Client: Which surface of the target does the binder cover?

Consultant: The target is bacterial single-stranded DNA-binding protein, and the binder is a nanobody. It covers a patch where strands, a helix and loops meet, mixing greasy and aromatic side chains with charged ones. Everything here, structures and outcomes alike, is computed rather than measured, so experiments could show different binding effects.

Client: These are the starting sequences, each numbered sequentially from its first residue.
Target: MLNKVFLIGRLGADPEVRYTPDGLMVVNFNMATDEVRKDKNGEKIQRTEWHRIVTFGKLAEICANYLVKGKLVYIEGRIQSRSWKDDEGNKRSVTEIIATDMKMLDAKGQGKAPAETEPPVVPEIESLPEDDVPF
Starting binder: EVQLVESGGGLVQAGGFLRLSCELRGSISSLNIMAWFRQAPGKEREFVAGMGRYTLYAEFVKGRFTISRDNAKSTVYLQMSSLKPEDTAIYFCARLKPGYVLRRAEDYDYWGRGTQVTVSS

In silico complex, binder last:
Amino acid sequence: MLNKVFLIGRLGADPEVRYTPDGLMVVNFNMATDEVRKDKNGEKIQRTEWHRIVTFGKLAEICANYLVKGKLVYIEGRIQSRSWKDDEGNKRSVTEIIATDMKMLDAKGQGKAPAETEPPVVPEIESLPEDDVPF
Amino acid sequence: EVQLVESGGGLVQAGGFLRLSCELRGSISSLNIMAWFRQAPGKEREFVAGMGRYTLYAEFVKGRFTISRDNAKSTVYLQMSSLKPEDTAIYFCARLKPGYVLRRAEDYDYWGRGTQVTVSS
């Protein structure tokens, strides 16, 4: 079986950095990929797809210290989906890319912010351990 | 009760050096995940550097500061070099709640009283 993802795109915001309770660094960021296509009238339109990237450990340390909003990166990893119920009992889900490799692609420190300024809001991968544990 | 005690602040000329220390005192535990924040007059407290098994530095540090620790002394250090006037602030050490976000000041459960660093031009 094969589960691989390859992306080149730009960060929508600075990475969020947290530690798990057992001391592992986890870093996440949203990454935009743009596609230009033509509509029915031949006019150019730009479509932006957002990807939630999650990194652990040493890769997370590297991403946390070197990546900022607008940075162009190559990401290699795998797709993982997770589900939960919100406060109202509704089922929610998120799809994430668990990164196994990252390469910075900007030349001379130049960066271009993604076309959209607000990535989708999603819950943190490890941000809800207290929410997952009944008292 | 956990107590954090900072020391090592002072007045220094631009380009100078300082080493801040933060000693964890109390009946319990290891340092866990520790960080330095700073607050200039009229500004919000901002993250400087944090350390557990891994380290994180704010971008404005640009390799000028180094966080380190001595677990035997329960002490965290901030070695500051190439100091600039804009580094003038009260520097606080703090301990992160397990499972929380390093850059988010409200995610820290213990804070020191701070030590003043003043960098003259």

Consultant: In that model, G99, Y100 and L102 of the binder's CDR3 pair backbone to backbone with target strand residues V17 and Y19. In CDR2, Y54 lies over target Y19, M25, G57, K58 and E61, while L56 packs against V17, A64 and N65. R104 forms a salt bridge with target E16. This is the first baseline.

Client: The first candidate is G52→Q/Y54→F/Y57→G, all in CDR2. How does it fare?

Consultant: It is predicted to bind far worse, so the baseline stands. Q52 packs on target Y19 and G23, but F54 no longer packs on Y19, K58 or E61. G57 loses the backbone hydrogen bond to N65, and unchanged T55 loses its hydrogen bonds to E61 and N65. The lost contacts probably outweigh the new ones, though the three changes can't be separated.

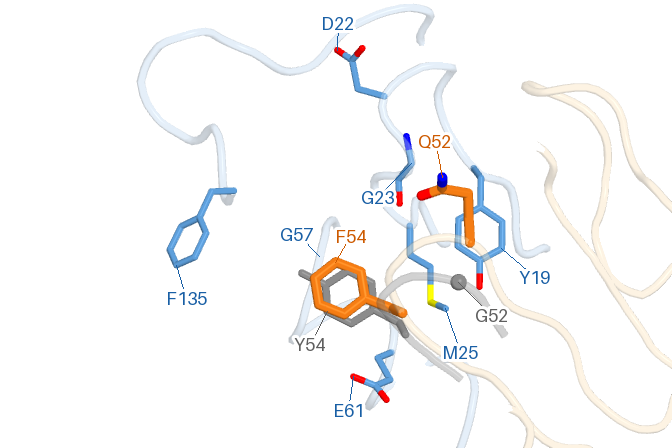
Changes G52→Q and Y54→F near target residues Y19, G23, M25, G57 and E61, with the old side chains gray, the new ones orange and the target blue. In every panel, a dashed line is a polar contact in that particular model; only those that persist from model to model count as bonds in the text.

Client: Next is E59→Y, at the end of CDR2.

Consultant: This candidate outperforms the baseline in silico and replaces it. E59 only grazes target V68, and Y59 makes no steady contact with the target at all. The contacts therefore don't explain the gain.

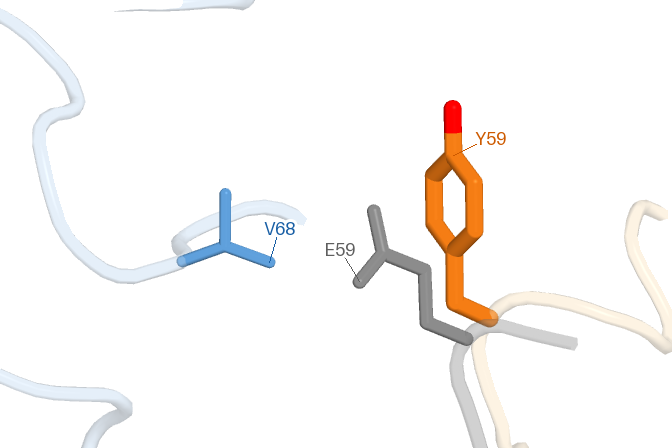
Change E59→Y, with target residue V68 drawn.

Client: And Y100→F, in CDR3?

Consultant: Predicted affinity is about the same, and the baseline keeps Y100. Both residues pair with target Y19 through the backbone, and neither side chain has a listed contact. Losing a hydroxyl that touches nothing on the target would plausibly matter little.

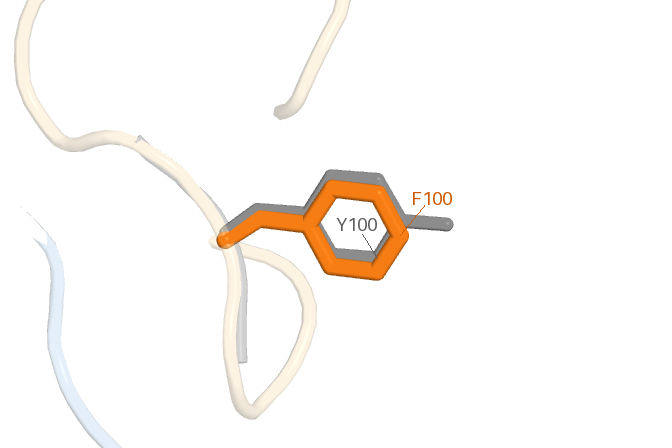
Change Y100→F, where no target residue is close enough to be drawn.

Client: Now I28→T/T55→I/L102→V, one change in each CDR.

Consultant: Predicted affinity is higher, and all three changes join the baseline. T28 touches nothing steadily, as I28 did. I55 gives up the side-chain hydrogen bond to target E61 but keeps the backbone ones to E61 and N65. V102 keeps its pairing with V17 and packs on R18 as well as V17 and Y19. The smaller V102 may fit the strand better, but the gain belongs to the set.

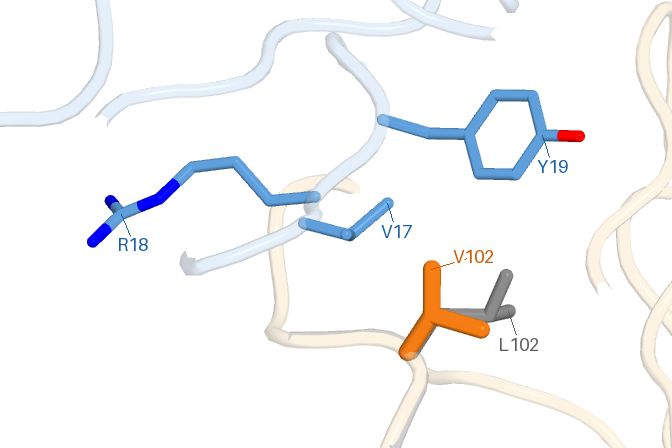
Change L102→V against target residues V17, R18 and Y19.

Client: What about Y54→H/G99→D/V102→S?

Consultant: By the model, this candidate is far less likely to bind, and the baseline is unchanged. No reliable bound arrangement emerges, so there are no new contacts to compare. At stake are Y54's packing on target Y19, L24, M25, G57 and E61, and V102's on V17, R18 and Y19. All three replacements are polar or charged, which probably suits those greasy contacts poorly, but no single change can be blamed.

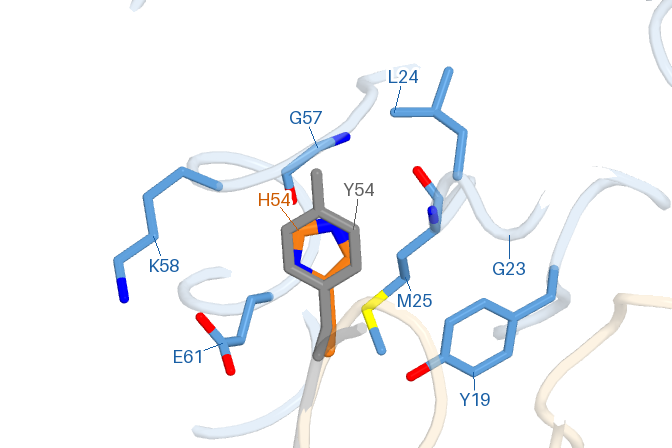
Change Y54→H, laid onto the earlier design's pose, near target residues Y19, L24, M25, G57, K58 and E61.

Client: Then I33→V/Y54→G/G99→T, again spread over the three CDRs.

Consultant: It underperforms badly in silico, and the baseline stays. V33 still packs on target Y19, and T99 gains contacts with R18 and P21. Unchanged R53 even picks up a salt bridge with D22. G54, however, keeps only its backbone hydrogen bond to Y19. With no side chain there, the packing on the target is gone, a likely contributor to the drop.

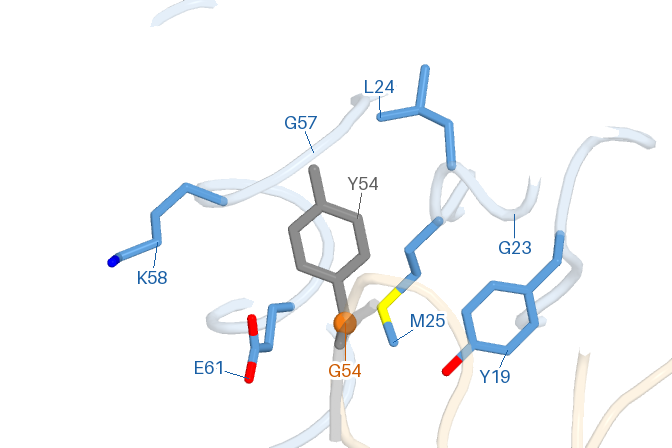
Change Y54→G near target residues Y19, L24, M25, G57, K58 and E61.

Client: Consider G52→R alone, in CDR2.

Consultant: The model sees no real difference in affinity, so G52 remains in the baseline. G52 offers a backbone hydrogen bond to target Y19. R52 replaces it with packing on Y19 and G23 and a side-chain hydrogen bond to the backbone of P21. The binder also shifts, and Y54 stops packing on Y19. Gains and losses seem to cancel.

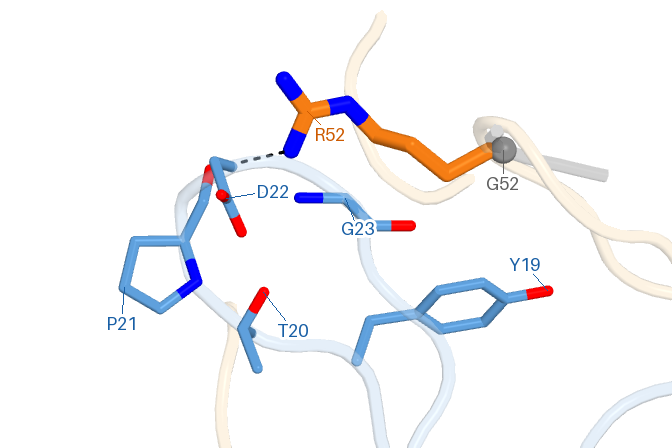
Change G52→R near target residues Y19, T20, P21, D22 and G23.

Client: V102→W puts a much larger side chain in CDR3. What follows?

Consultant: Predicted affinity decreases, and V102 stays. W102 keeps every contact V102 has and adds packing on target M25 and a hydrogen bond to the backbone of R18. Yet G52 and Y54 both lose their backbone hydrogen bonds to Y19, and Y54 its packing there. The bulk of tryptophan probably disturbs its neighbours.

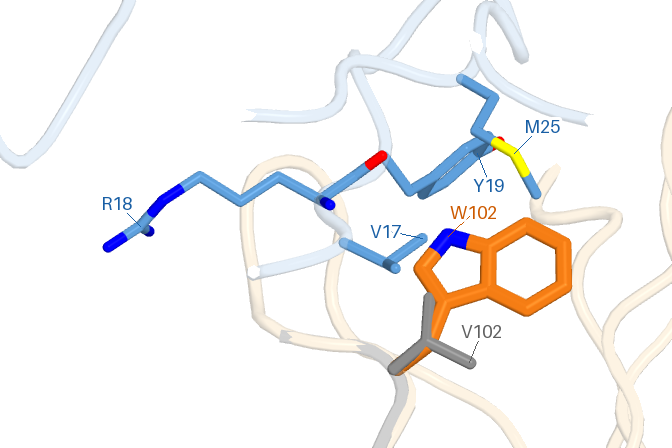
Change V102→W against target residues V17, R18, Y19 and M25.

Client: Next, I55→T/G99→Y/V102→L.

Consultant: This one comes out level with the baseline, which is kept. Y99 retains the pairing with target Y19 and adds packing on T20 and P21. T55 regains a side-chain hydrogen bond to E61, while L102 loses V102's packing on R18. Any benefit from one change may be offset by another, and the set alone can't say which.

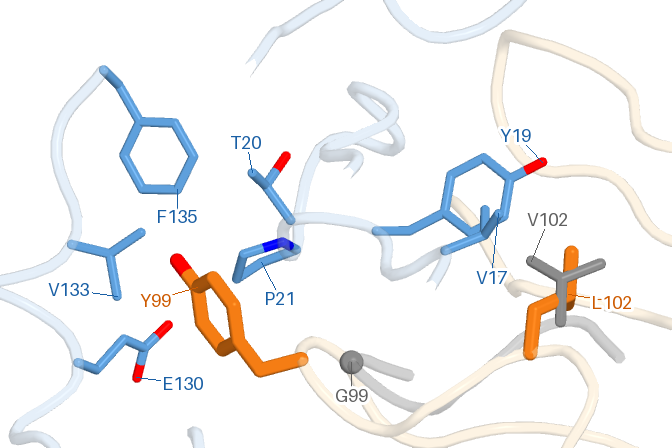
Changes G99→Y and V102→L near target residues V17, Y19, T20 and P21.

Client: And I55→A/V101→S/V102→I?

Consultant: It is predicted to bind far worse, leaving the baseline as it was. No trustworthy bound arrangement is found. V101 normally packs on target E16 and R18, and S101 is smaller and more polar; A55 is also smaller than I55. Either could weaken the interface, but the changes came together.

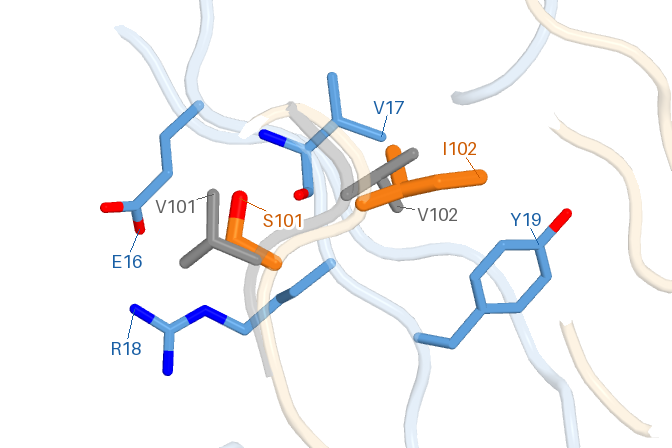
Changes V101→S and V102→I, laid onto the earlier design's pose, near target residues E16, V17, R18 and Y19.

Client: Take G99→Y by itself, then.

Consultant: The candidate is more likely to bind, by the model, and Y99 enters the baseline. It keeps G99's backbone pairing with target Y19, adds a backbone hydrogen bond to R18, and packs on T20, P21 and E126. R53 now pairs with G23. A large aromatic side chain probably helps by covering surface that glycine leaves bare. Since the earlier trio with Y99 was only level, T55 and L102 together appear to cost something.

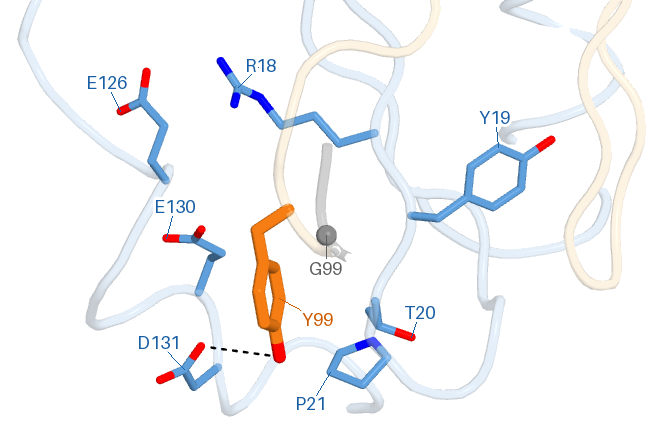
Change G99→Y near target residues R18, Y19, T20, P21 and E126.

Client: R103→E reverses a charge in CDR3. What happens?

Consultant: Predicted affinity is far lower, and R103 is retained. Its side chain hydrogen-bonds to the backbone of target P15 and A64. E103 merely grazes P15, and V101 loses its packing on E16. A negative charge near acidic E16 is probably unwelcome too.

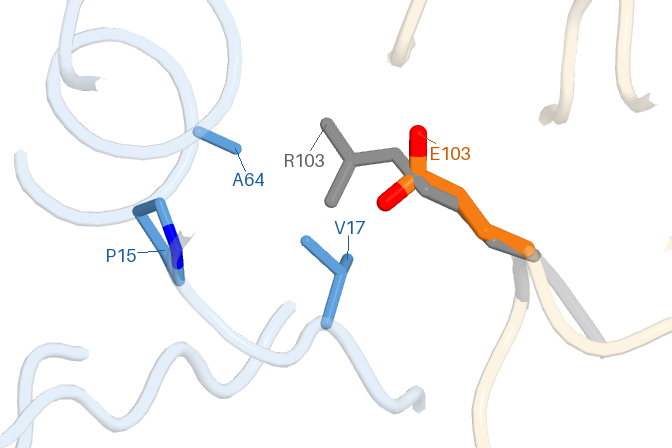
Change R103→E near target residues P15, V17 and A64.

Client: How about Y99→I?

Consultant: It is predicted to bind far worse, so Y99 holds its place. I99 packs only on target P21, losing T20, E126 and the backbone hydrogen bonds to R18 and Y19. R53 also lets go of G23. Isoleucine is greasy but lacks tyrosine's reach and aromatic ring, which probably matters here.

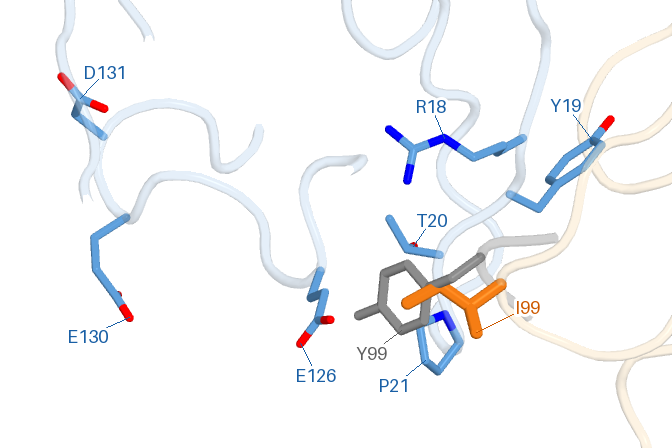
Change Y99→I near target residues R18, Y19, T20, P21 and E126.

Client: I33→D, in CDR1?

Consultant: The model rates it far less likely to bind, and I33 stays. I33 packs on target Y19; with D33, no dependable pose is found. A charged side chain is likely a poor partner for that aromatic ring.

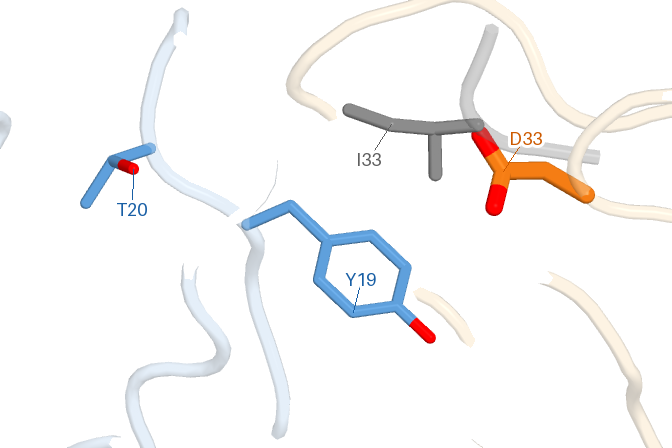
Change I33→D near target residues Y19 and T20.

Client: And Y54→I, in CDR2?

Consultant: It falls far below the baseline in silico, and Y54 is kept. Y54 packs on target L24, M25, G57, K58 and E61, but the model can't place the I54 version with confidence. Isoleucine is greasy, yet has neither tyrosine's ring nor its hydroxyl, so grease alone seems insufficient.

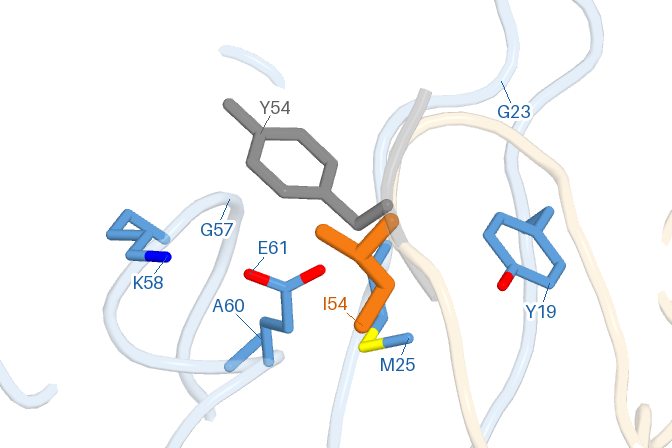
Change Y54→I, laid onto the earlier design's pose, near target residues Y19, M25, G57, K58 and E61.

Client: Where does that leave the design?

Consultant: The best candidate is the baseline carrying I28→T, T55→I, E59→Y, G99→Y and L102→V. It is predicted to bind far better than the start.
Final binder: EVQLVESGGGLVQAGGFLRLSCELRGSTSSLNIMAWFRQAPGKEREFVAGMGRYILYAYFVKGRFTISRDNAKSTVYLQMSSLKPEDTAIYFCARLKPYYVVRRAEDYDYWGRGTQVTVSS

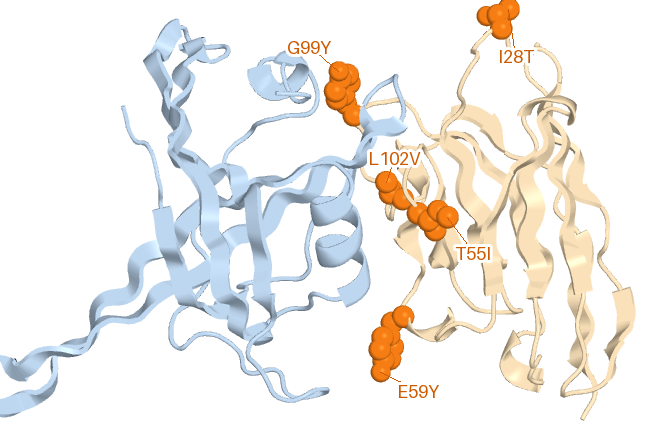
The whole final complex, with the target pale blue, the binder pale orange and the changed side chains as orange spheres.

Client: So what does this target want from a binder?

Consultant: The predictions favor a large aromatic side chain at two positions. Y54 covers target L24, M25, G57, K58 and E61, and isoleucine alone there is far worse. Y99 covers T20, P21 and E126, beating glycine and isoleucine in single changes.

Position 33 favors a greasy residue against Y19, and aspartate should be avoided. Position 102 favors a compact greasy one: tryptophan alone is worse, while valine's edge over leucine rests on mixed sets. Position 103 wants arginine's positive, hydrogen-bonding side chain, not glutamate.

Some positions leave more doubt. G52 tolerates arginine without gain, and Y100 tolerates phenylalanine. Isoleucine at 55 arrived in a favorable set, but was never tested alone. Y59 helps for reasons the contacts don't show. L56 and R104 make contacts worth keeping, though neither was varied.